Nanobody designs against CsgC

The target is the curli assembly protein CsgC from Burkholderiaceae.

Target sequence: MLIADSNPAVWFDANSNQSQVVVVPYVEWAREARLEYQLNVVNSGRTGTSNVSQGGTLSVSPGRPQAVSTVRVTPQVGGSCEVDLTLREGDKEIGRYSYDCTAKK

Starting nanobody, numbered sequentially along the chain: EVQLVESGGGLVQAGGSLRLFCAASGFTVSSYPMAWLRQAPGKRREWVALISKSGNLTYADSVKDRFTISRDNAKNTVSLQMNSLKPEDTAIYFCARLGLSEPRLWGQGTQVTVSS

Modelled complex:
């Protein structure tokens, strides 16, 4: 346990009501690090496509899952919806992750 | 008592397939993010596949399109289907439970050995 994991654990926690989806990406890494993140939300459908971006920094440490941000989106029925997370440390890309927020039938 | 028990490991030829199983007791697998991680001798641990409470799947680039994580809520198990295995996939594989306020839980591990 003195050696950090080679990559982080990343997962999405999502809740929906009626037509809104609230998505929170979590990152846990068994090392101390400051990461840059980019979140993109692409929501497509009959009325068009929206692409909302946000970025920032995230400090991770052992045993402490960190919420990246809270994403609220109203997916279009019959369309597609995706939340994309890119994590970087300096000039190194750590990983890309996605959540499918497409509306259910 | 809260417990995770991995099984299904073994020796397999490169290019082959293997399915790992993780049986959980003392909690419901669908209530937590669940994951597989691996550790080869002399190397750092690597998270290879995760399934969130809502069923979203995430994979390390090294296994993407070759490994599939799945969850069987009726049997309270998590599985890892490993296809197109390579010698560099040789490792002890651990099933893990993640969570915001609970300690990380993992099992004893199951050995996977891929011969060239």
């Amino acid at each position: 346990m003195l050696i950090a994991d080679s990559n982080p654990a990343v997962w999405f926690d999502a809740n929906s009501n009626q037509s809104q989806v609230v998505v929170v990406p979590y990152v846990e890494w068994a090392r101390e690090a400051r990461l840059e993140y980019q979140l993109n939300v692409v929501n497509s459908g009959r009325t068009g496509t929206s692409n909302v971006s946000q970025g920032g920094t995230l400090s991770v440490s052992p045993g402490r899952p960190q919420a990246v941000s809270t994403v609220r989106v109203t997916p279009q029925v019959g369309g597609s919806c995706e939340v994309d997370l890119t994590l970087r440390e300096g000039d190194k890309e750590i990983g890309r992750y996605s959540y499918d927020c497409t509306a259910k039938k | 008592e809260v417990q995770l028990v991995e099984s299904g490991g073994g020796l397999v030829q490169a290019g082959g397939s293997l399915r790992l199983f993780c049986a959980a007791s003392g909690f419901t697998v669908s209530s937590y993010p669940m994951a597989w991680l691996r550790q080869a001798p002399g190397k750092r641990r690597e998270w290879v596949a995760l399934i969130s409470k809502s069923g979203n799947l995430t994979y390390a680039d090294s296994v993407k399109d070759r490994f599939t994580i799945s969850r069987d809520n009726a049997k309270n198990t998590v599985s890892l289907q490993m296809n197109s295995l390579k010698p560099e996939d040789t490792a002890i594989y651990f099933c893990a439970r993640l969570g915001l306020s609970e300690p990380r839980l993992w099992g004893q591990g199951t050995q996977v050995t891929v011969s060239s």

All structures here are computed, as is every verdict on whether a change helps, harms or preserves binding; nothing is measured.

Round 1 changes L to I at position 50, in the binder's CDR2, and the modelled interaction gets stronger. The leucine rests against target A9 and W11, and isoleucine keeps both while also reaching V10. Branching closer to the backbone may fit this hydrophobic stretch of strand more snugly. This variant becomes the current lead.

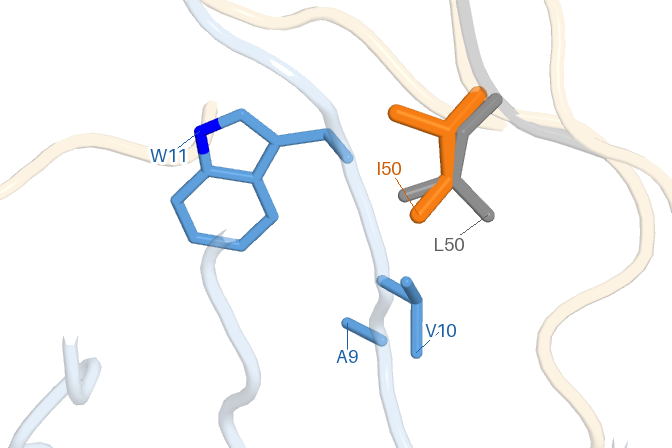
L to I at position 50 beside target A9, V10 and W11, with the old side chain gray, the new one orange and target residues blue. In every panel, a dashed line is a polar contact in that particular model; the discussion ignores those that don't recur across predictions.

Round 2 changes I to F at position 50, T to L at 58 and G to V at 99. The variant underperforms badly in silico. It binds in a different pose, with F50 against target W11, Y26 and P65, L58 against W11, E28 and P65, and V99 making no lasting contact. Leucine lacks the hydroxyl of binder T58, which hydrogen-bonded to the target's V10 backbone, and that loss may contribute. The current lead stays.

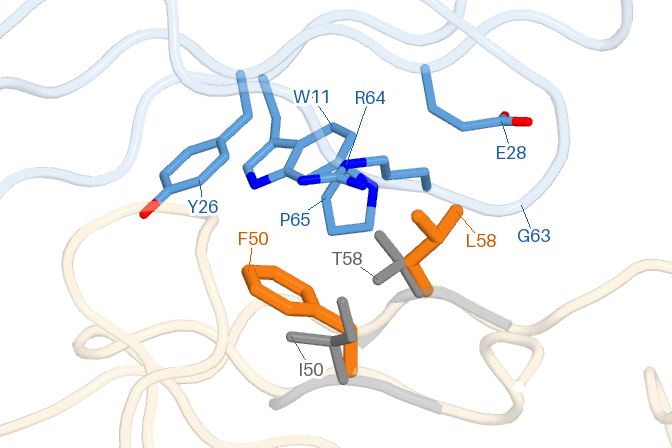
T to L at 58 and I to F at 50, with the old binder laid onto the new pose, near target W11, Y26, E28 and P65.

Round 3 changes K to R at position 53 and S to P at 54, both in CDR2, and the pair outperforms the current lead in silico. The old residues only graze the target. R53 forms a salt bridge with target D13 and hydrogen bonds to N15 and the A14 backbone, while P54 lies against D13 and A14. Arginine's broad guanidinium group can serve several acceptors, and proline may steady the loop, though their shares cannot be separated. Both are carried forward.

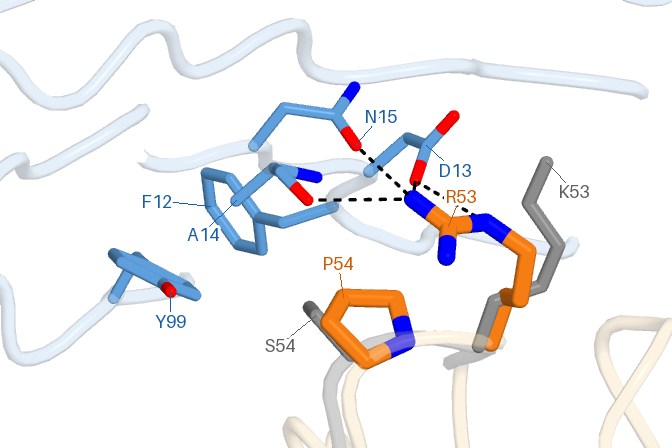
K to R at 53 and S to P at 54 beside target D13, A14 and N15.

In round 4, L becomes Y at position 98, in CDR3, and the modelled interaction gets much weaker. Either side chain touches target W11. With tyrosine, however, binder R44 loses contact with target S6, and binder R45 loses its salt bridge to D5 and its backbone-to-backbone hydrogen bond with S6. The larger ring probably disturbs how the framework sits. L98 is kept.

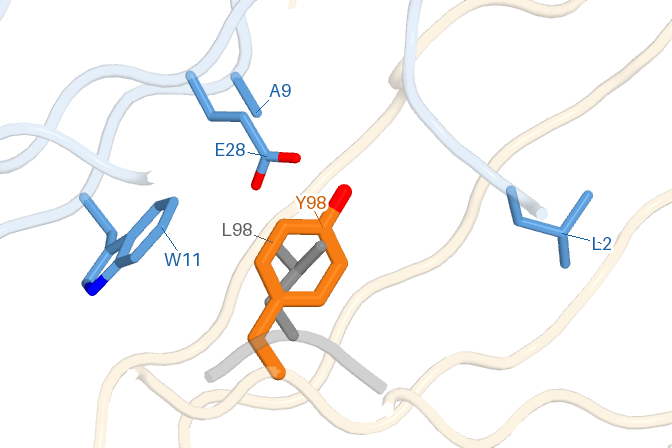
L to Y at 98 near target A9, W11 and E28.

Round 5 combines I to W at position 50, L to V at 98 and R to H at 104, and underperforms by a wide margin in silico. No reliable pose emerges. The changes resize two residues that meet target W11 and replace the arginine paired with target E28 by a shorter, mostly neutral residue. Any of them could be responsible, and none is kept.

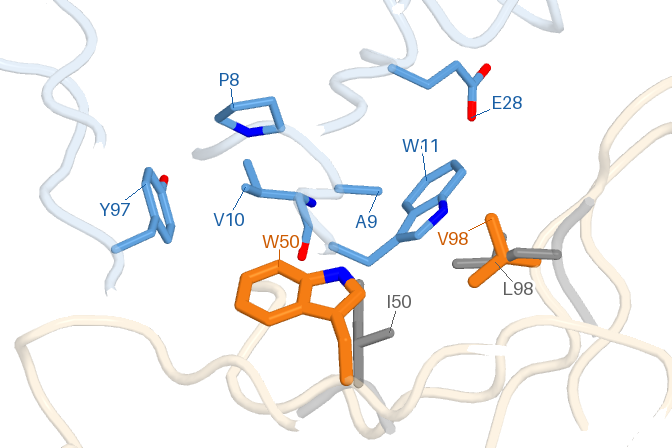
I to W at 50 and L to V at 98 near target A9, W11 and E28.

Round 6 tries R to K at position 53, L to Y at 98 and R to K at 104. The modelled interaction is far weaker, and the binder cannot be placed with confidence. Lysine keeps the charge that faced target D13 and E28, but not arginine's hydrogen-bonding geometry. Since Y98 is already damaging alone, this rejected variant says little about the lysines.

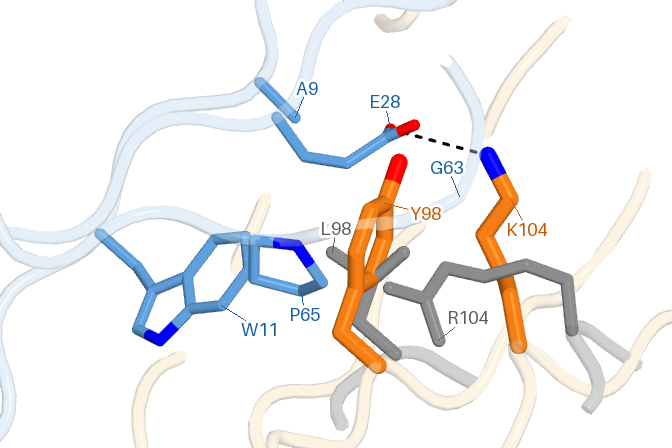
L to Y at 98 and R to K at 104 near target W11, E28 and P65.

Round 7 changes S to K at position 52, P to H at 54 and R to K at 104. In silico it underperforms heavily, leaving no dependable pose. In the current lead, binder S52 sits against target W11 and hydrogen-bonds to the F12 backbone, with P54 against D13 and A14. Larger residues may crowd this close approach, although the change at 104 could also matter. All are discarded.

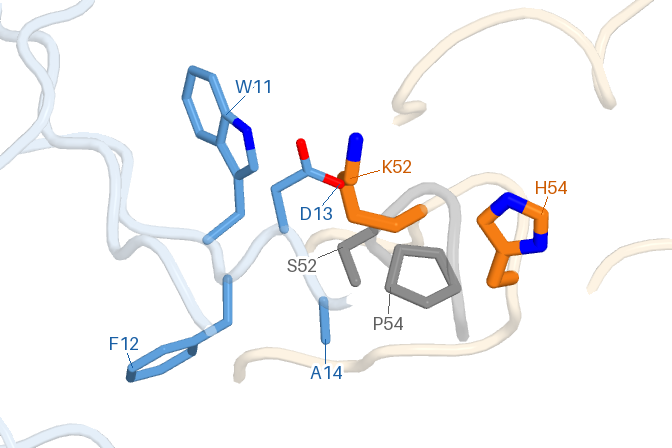
S to K at 52 and P to H at 54 beside target W11, F12, D13 and A14.

With S to A at position 52 and L to F at 100, round 8 makes the modelled interaction much weaker. Alanine has no hydroxyl to offer the target's F12 backbone and only brushes W11 and F12. Binder F100 keeps target P65 but loses the Y26 contact that leucine made. Binder R53 also lets go of A14, and P54 of D13. Both sites suffer, so neither change takes sole blame, and the current lead stands.

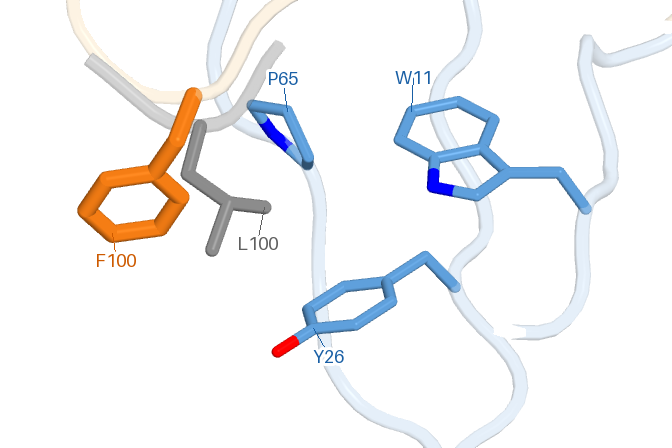
L to F at 100 near target W11, Y26 and P65.

Round 9 changes only S to Y at position 52, and it underperforms sharply in silico. Tyrosine contacts target W11 and D13, but the hydrogen bond to the F12 backbone disappears, the pose shifts and binder P54 comes away from D13. A hydroxyl at the far end of a ring apparently cannot stand in for serine's. S52 stays.

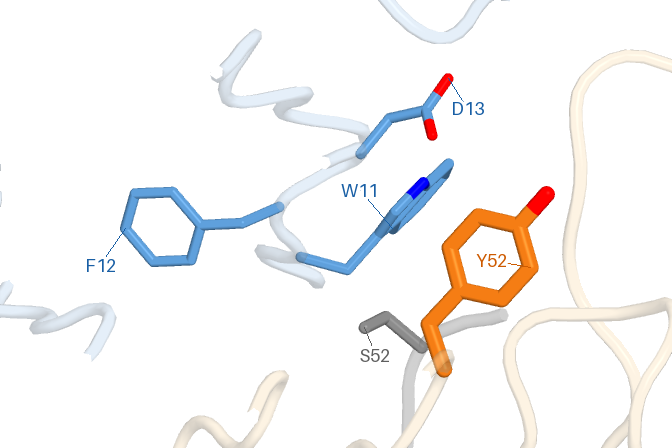
S to Y at 52 beside target W11, F12 and D13.

Round 10 brings S to Q at position 52, N to D at 56 and L to W at 98. The modelled interaction weakens greatly, and the pose is uncertain. The changes lengthen the serine that bonded to the target backbone, put a charge where binder N56 met target F12 and Y99, and add bulk beside W11. Each is a plausible cost, and the set is dropped.

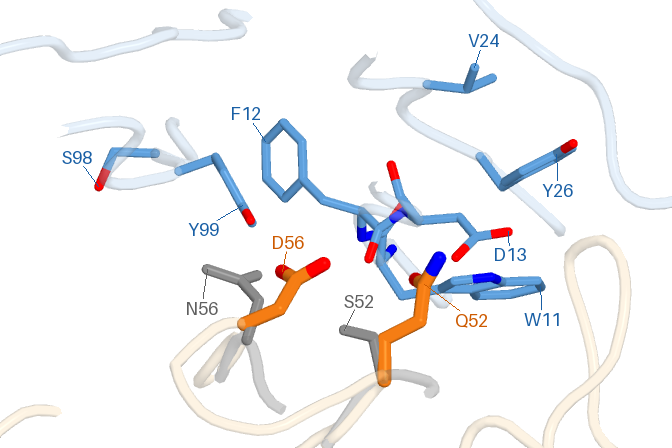
S to Q at 52 and N to D at 56, laid onto the earlier design's pose, near target W11, F12 and Y99.

In round 11, G becomes H at position 99, in CDR3, and the modelled interaction is essentially unchanged. Both residues make only glancing contact with target P65, which suggests that histidine has room here but little to engage. The current lead keeps its glycine.

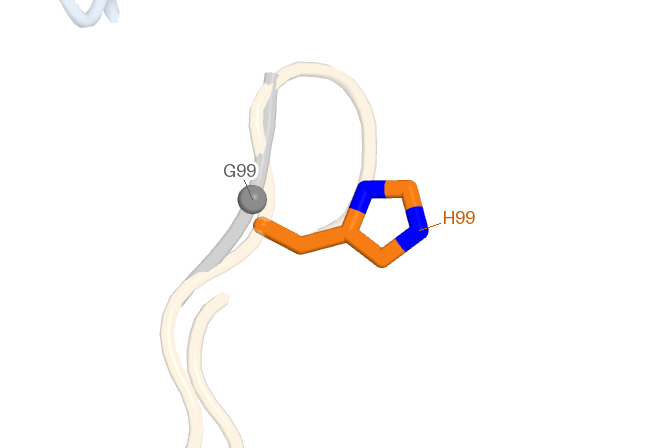
G to H at 99, with no target residue close enough to be drawn.

Round 12 changes P to W at position 33, I to F at 50 and G to L at 99. It underperforms severely in silico and yields no trustworthy pose. Binder P33, in CDR1, and I50 both lie against target W11, so two new aromatic rings may overfill the space around it. That explanation is untested, and the current lead is retained.

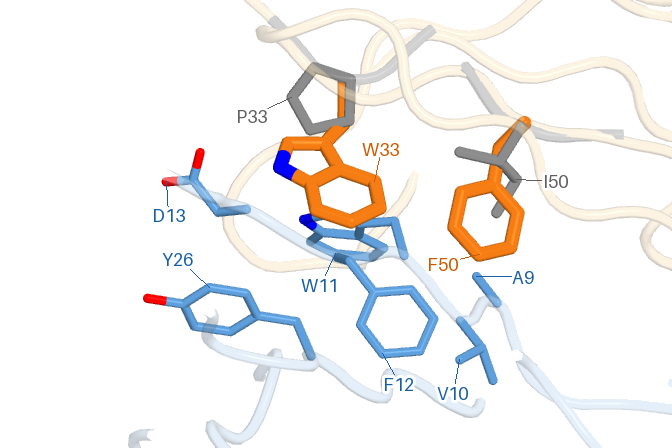
P to W at 33 and I to F at 50, laid onto the earlier design's pose, around target A9, V10 and W11.

Round 13 changes I to L at position 50, N to I at 56 and L to E at 57, and the modelled interaction gets stronger. Binder L50 touches target A9, V10 and W11, whereas I50 has lost V10 in the current lead, so that contact is not specific to isoleucine. Binder I56 meets target F12 and Y99 as asparagine did, but its nonpolar surface should suit those rings better. E57, like the leucine before it, hardly engages the target, just skimming S98, and R53 loses its bond to A14. No change can be credited alone, and all three enter the current lead.

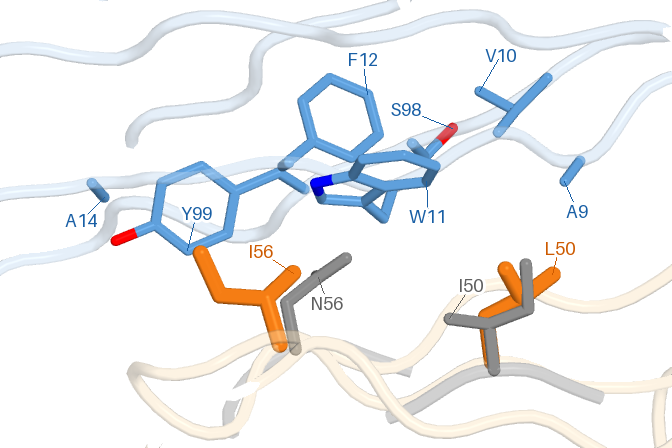
N to I at 56 and I to L at 50 near target A9, V10, W11, F12 and Y99.

Round 14 pairs T to M at position 58 with R to Q at 104. The result underperforms markedly in silico, without a credible pose. Binder T58 hydrogen-bonds to the target's V10 backbone while touching F12 and Y97, and R104 now forms salt bridges with target D5 and E28. Removing the hydroxyl and the charge together probably costs both anchors. Neither change is kept.

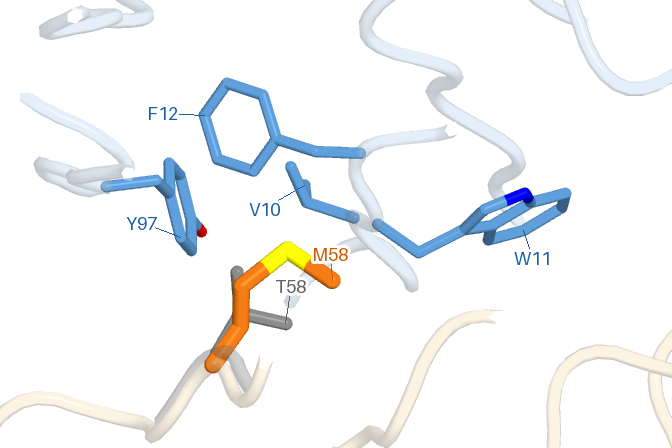
T to M at 58, laid onto the earlier design's pose, near target V10, F12 and Y97.

Round 15 tests L to K at position 50, S to K at 52 and Y to W at 59. The modelled interaction becomes far weaker, and no pose is well supported. Binder Y59 only skirted target R96 and Y97, so the likelier trouble is placing long, charged lysines against the hydrophobic stretch from A9 to F12. The current lead holds.

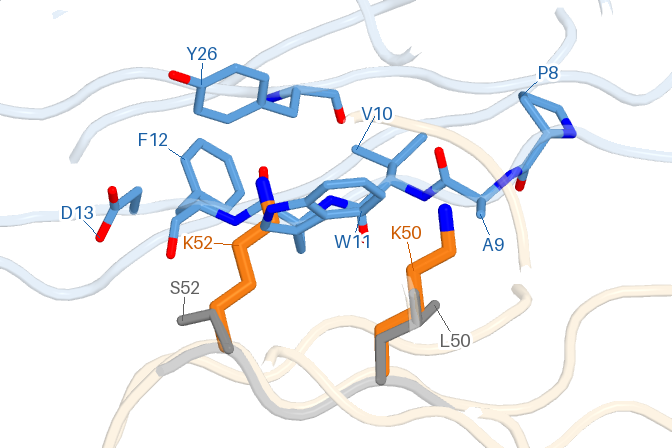
L to K at 50 and S to K at 52, laid onto the earlier design's pose, along target A9 to F12.

Round 16, with S to R at position 52 and I to A at 56, underperforms by a long way in silico. The binder takes another pose, in which R52 leaves target W11 and F12, forms a salt bridge with E28, bonds to the backbone of A4, N7 and E28, and touches A30. A56 has no stable contact in place of target F12 and Y99. The new polar bonds evidently do not repay the loss of the original arrangement, and the variant is set aside.

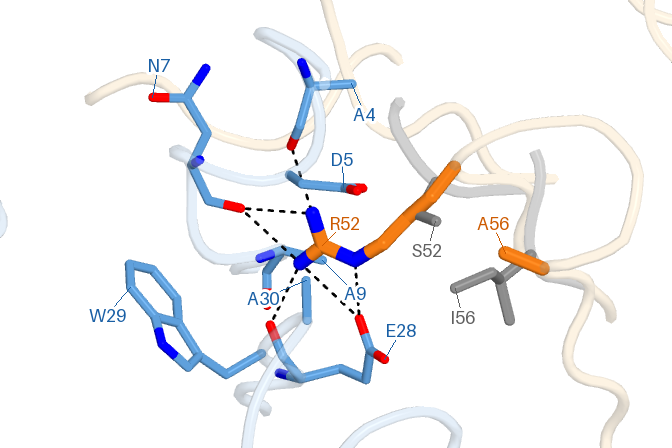
S to R at 52 and I to A at 56, with the old binder laid onto the new pose, near target A4, N7, E28 and A30.

Round 17 changes I to F at position 56, Y to F at 59 and L to I at 98, and the modelled interaction gets much weaker. Binder F56 adds target S98 to F12 and Y99, I98 still meets W11, and F59 gives up only faint contacts. These local effects do not explain the drop. Elsewhere, binder L50 loses target A9, and both R44 and R45 lose contacts with S6. This echoes round 4 and may implicate position 98. Nothing is adopted.

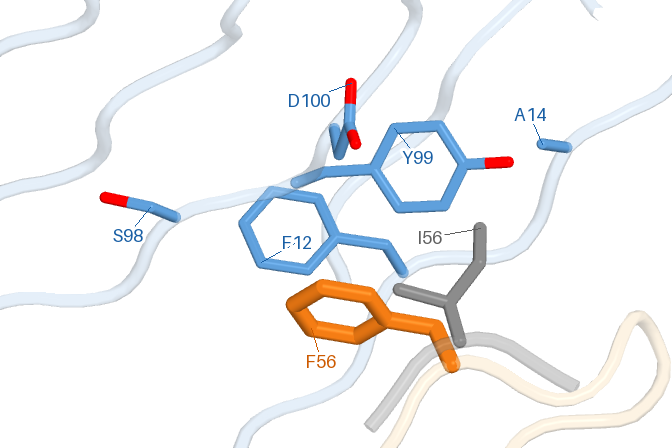
I to F at 56 beside target F12, S98 and Y99.

Round 18 changes S to F at position 52, which underperforms substantially in silico. The ring touches target W11 and D13 but cannot hydrogen-bond to the F12 backbone. Binder R53 gains contact with D13 and I56 with A14, while P54 loses both of those partners. As with tyrosine, bulk seems to unsettle CDR2 while sacrificing the backbone bond, so serine remains.

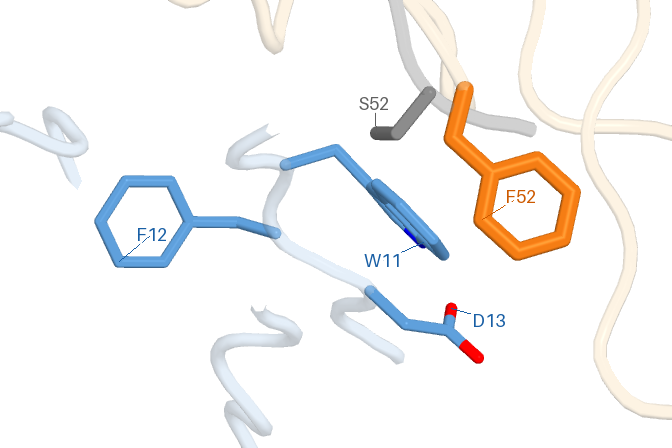
S to F at 52 beside target W11, F12 and D13.

Round 19 changes P to N at position 33, L to T at 50 and R to Q at 53. The modelled interaction is far weaker, with no convincing pose. Two nonpolar partners of target W11 turn polar, and the charge that paired with target D13 is removed. These losses may compound, and the changes are rejected.

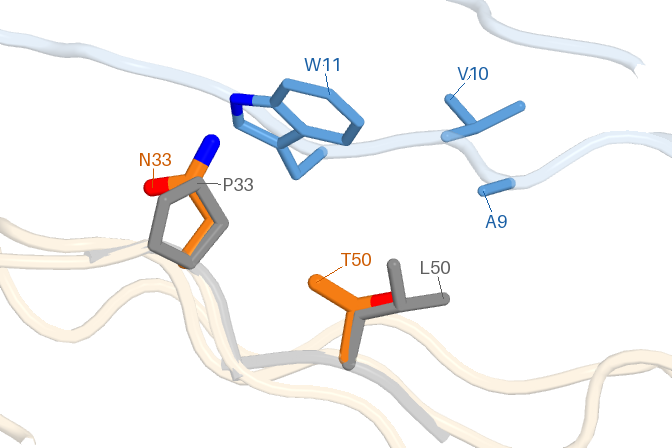
P to N at 33 and L to T at 50, laid onto the earlier design's pose, near target A9, V10 and W11.

The best design overall comes from round 13. It far outperforms the start in silico and has a confidently predicted interface. It carries R53, P54, I56 and E57, with position 50 back at leucine.

Final sequence: EVQLVESGGGLVQAGGSLRLFCAASGFTVSSYPMAWLRQAPGKRREWVALISRPGIETYADSVKDRFTISRDNAKNTVSLQMNSLKPEDTAIYFCARLGLSEPRLWGQGTQVTVSS

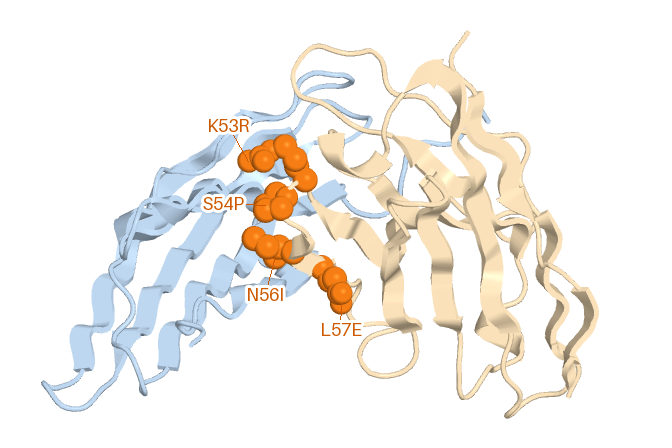
The final complex, with the target pale blue, the binder pale orange and side chains that differ from the start as orange spheres.

The predictions favor a binder that follows the target strand from A9 to N15 and surrounds W11 with modestly sized nonpolar side chains: P33, leucine or isoleucine at 50, and L98, with L100 covering target Y26 and P65 nearby. They favor short hydroxyl-bearing residues, S52 and T58, for bonding to the target backbone at F12 and V10. The evidence is firmest for position 52, where every replacement tried comes with a large predicted loss, though only the aromatic ones are tested alone.

The best modelled interface also sets binder P54 against target D13 and A14, and I56 against target F12 and Y99. Arginines meet the target's acids, with R53 at D13, R104 at D5 and E28, and R45 at D5. Framework residues R44, R45 and W47, never varied here, hold the target segment from A4 to A9. Binder K64 bonds to the target's R96 backbone, while binder D61 lies near the like-charged target E93, a possible repulsion that remains untested.

The predictions argue against aromatic rings at binder positions 52 and 98. Less directly, they disfavor bulky or polar residues at 33 and 50, and removing the hydroxyl at 58 or the charges at 53 and 104. An added contact is a poor guide to predicted affinity when it comes at the expense of the backbone hydrogen bonds or the framework's hold on target D5 and S6.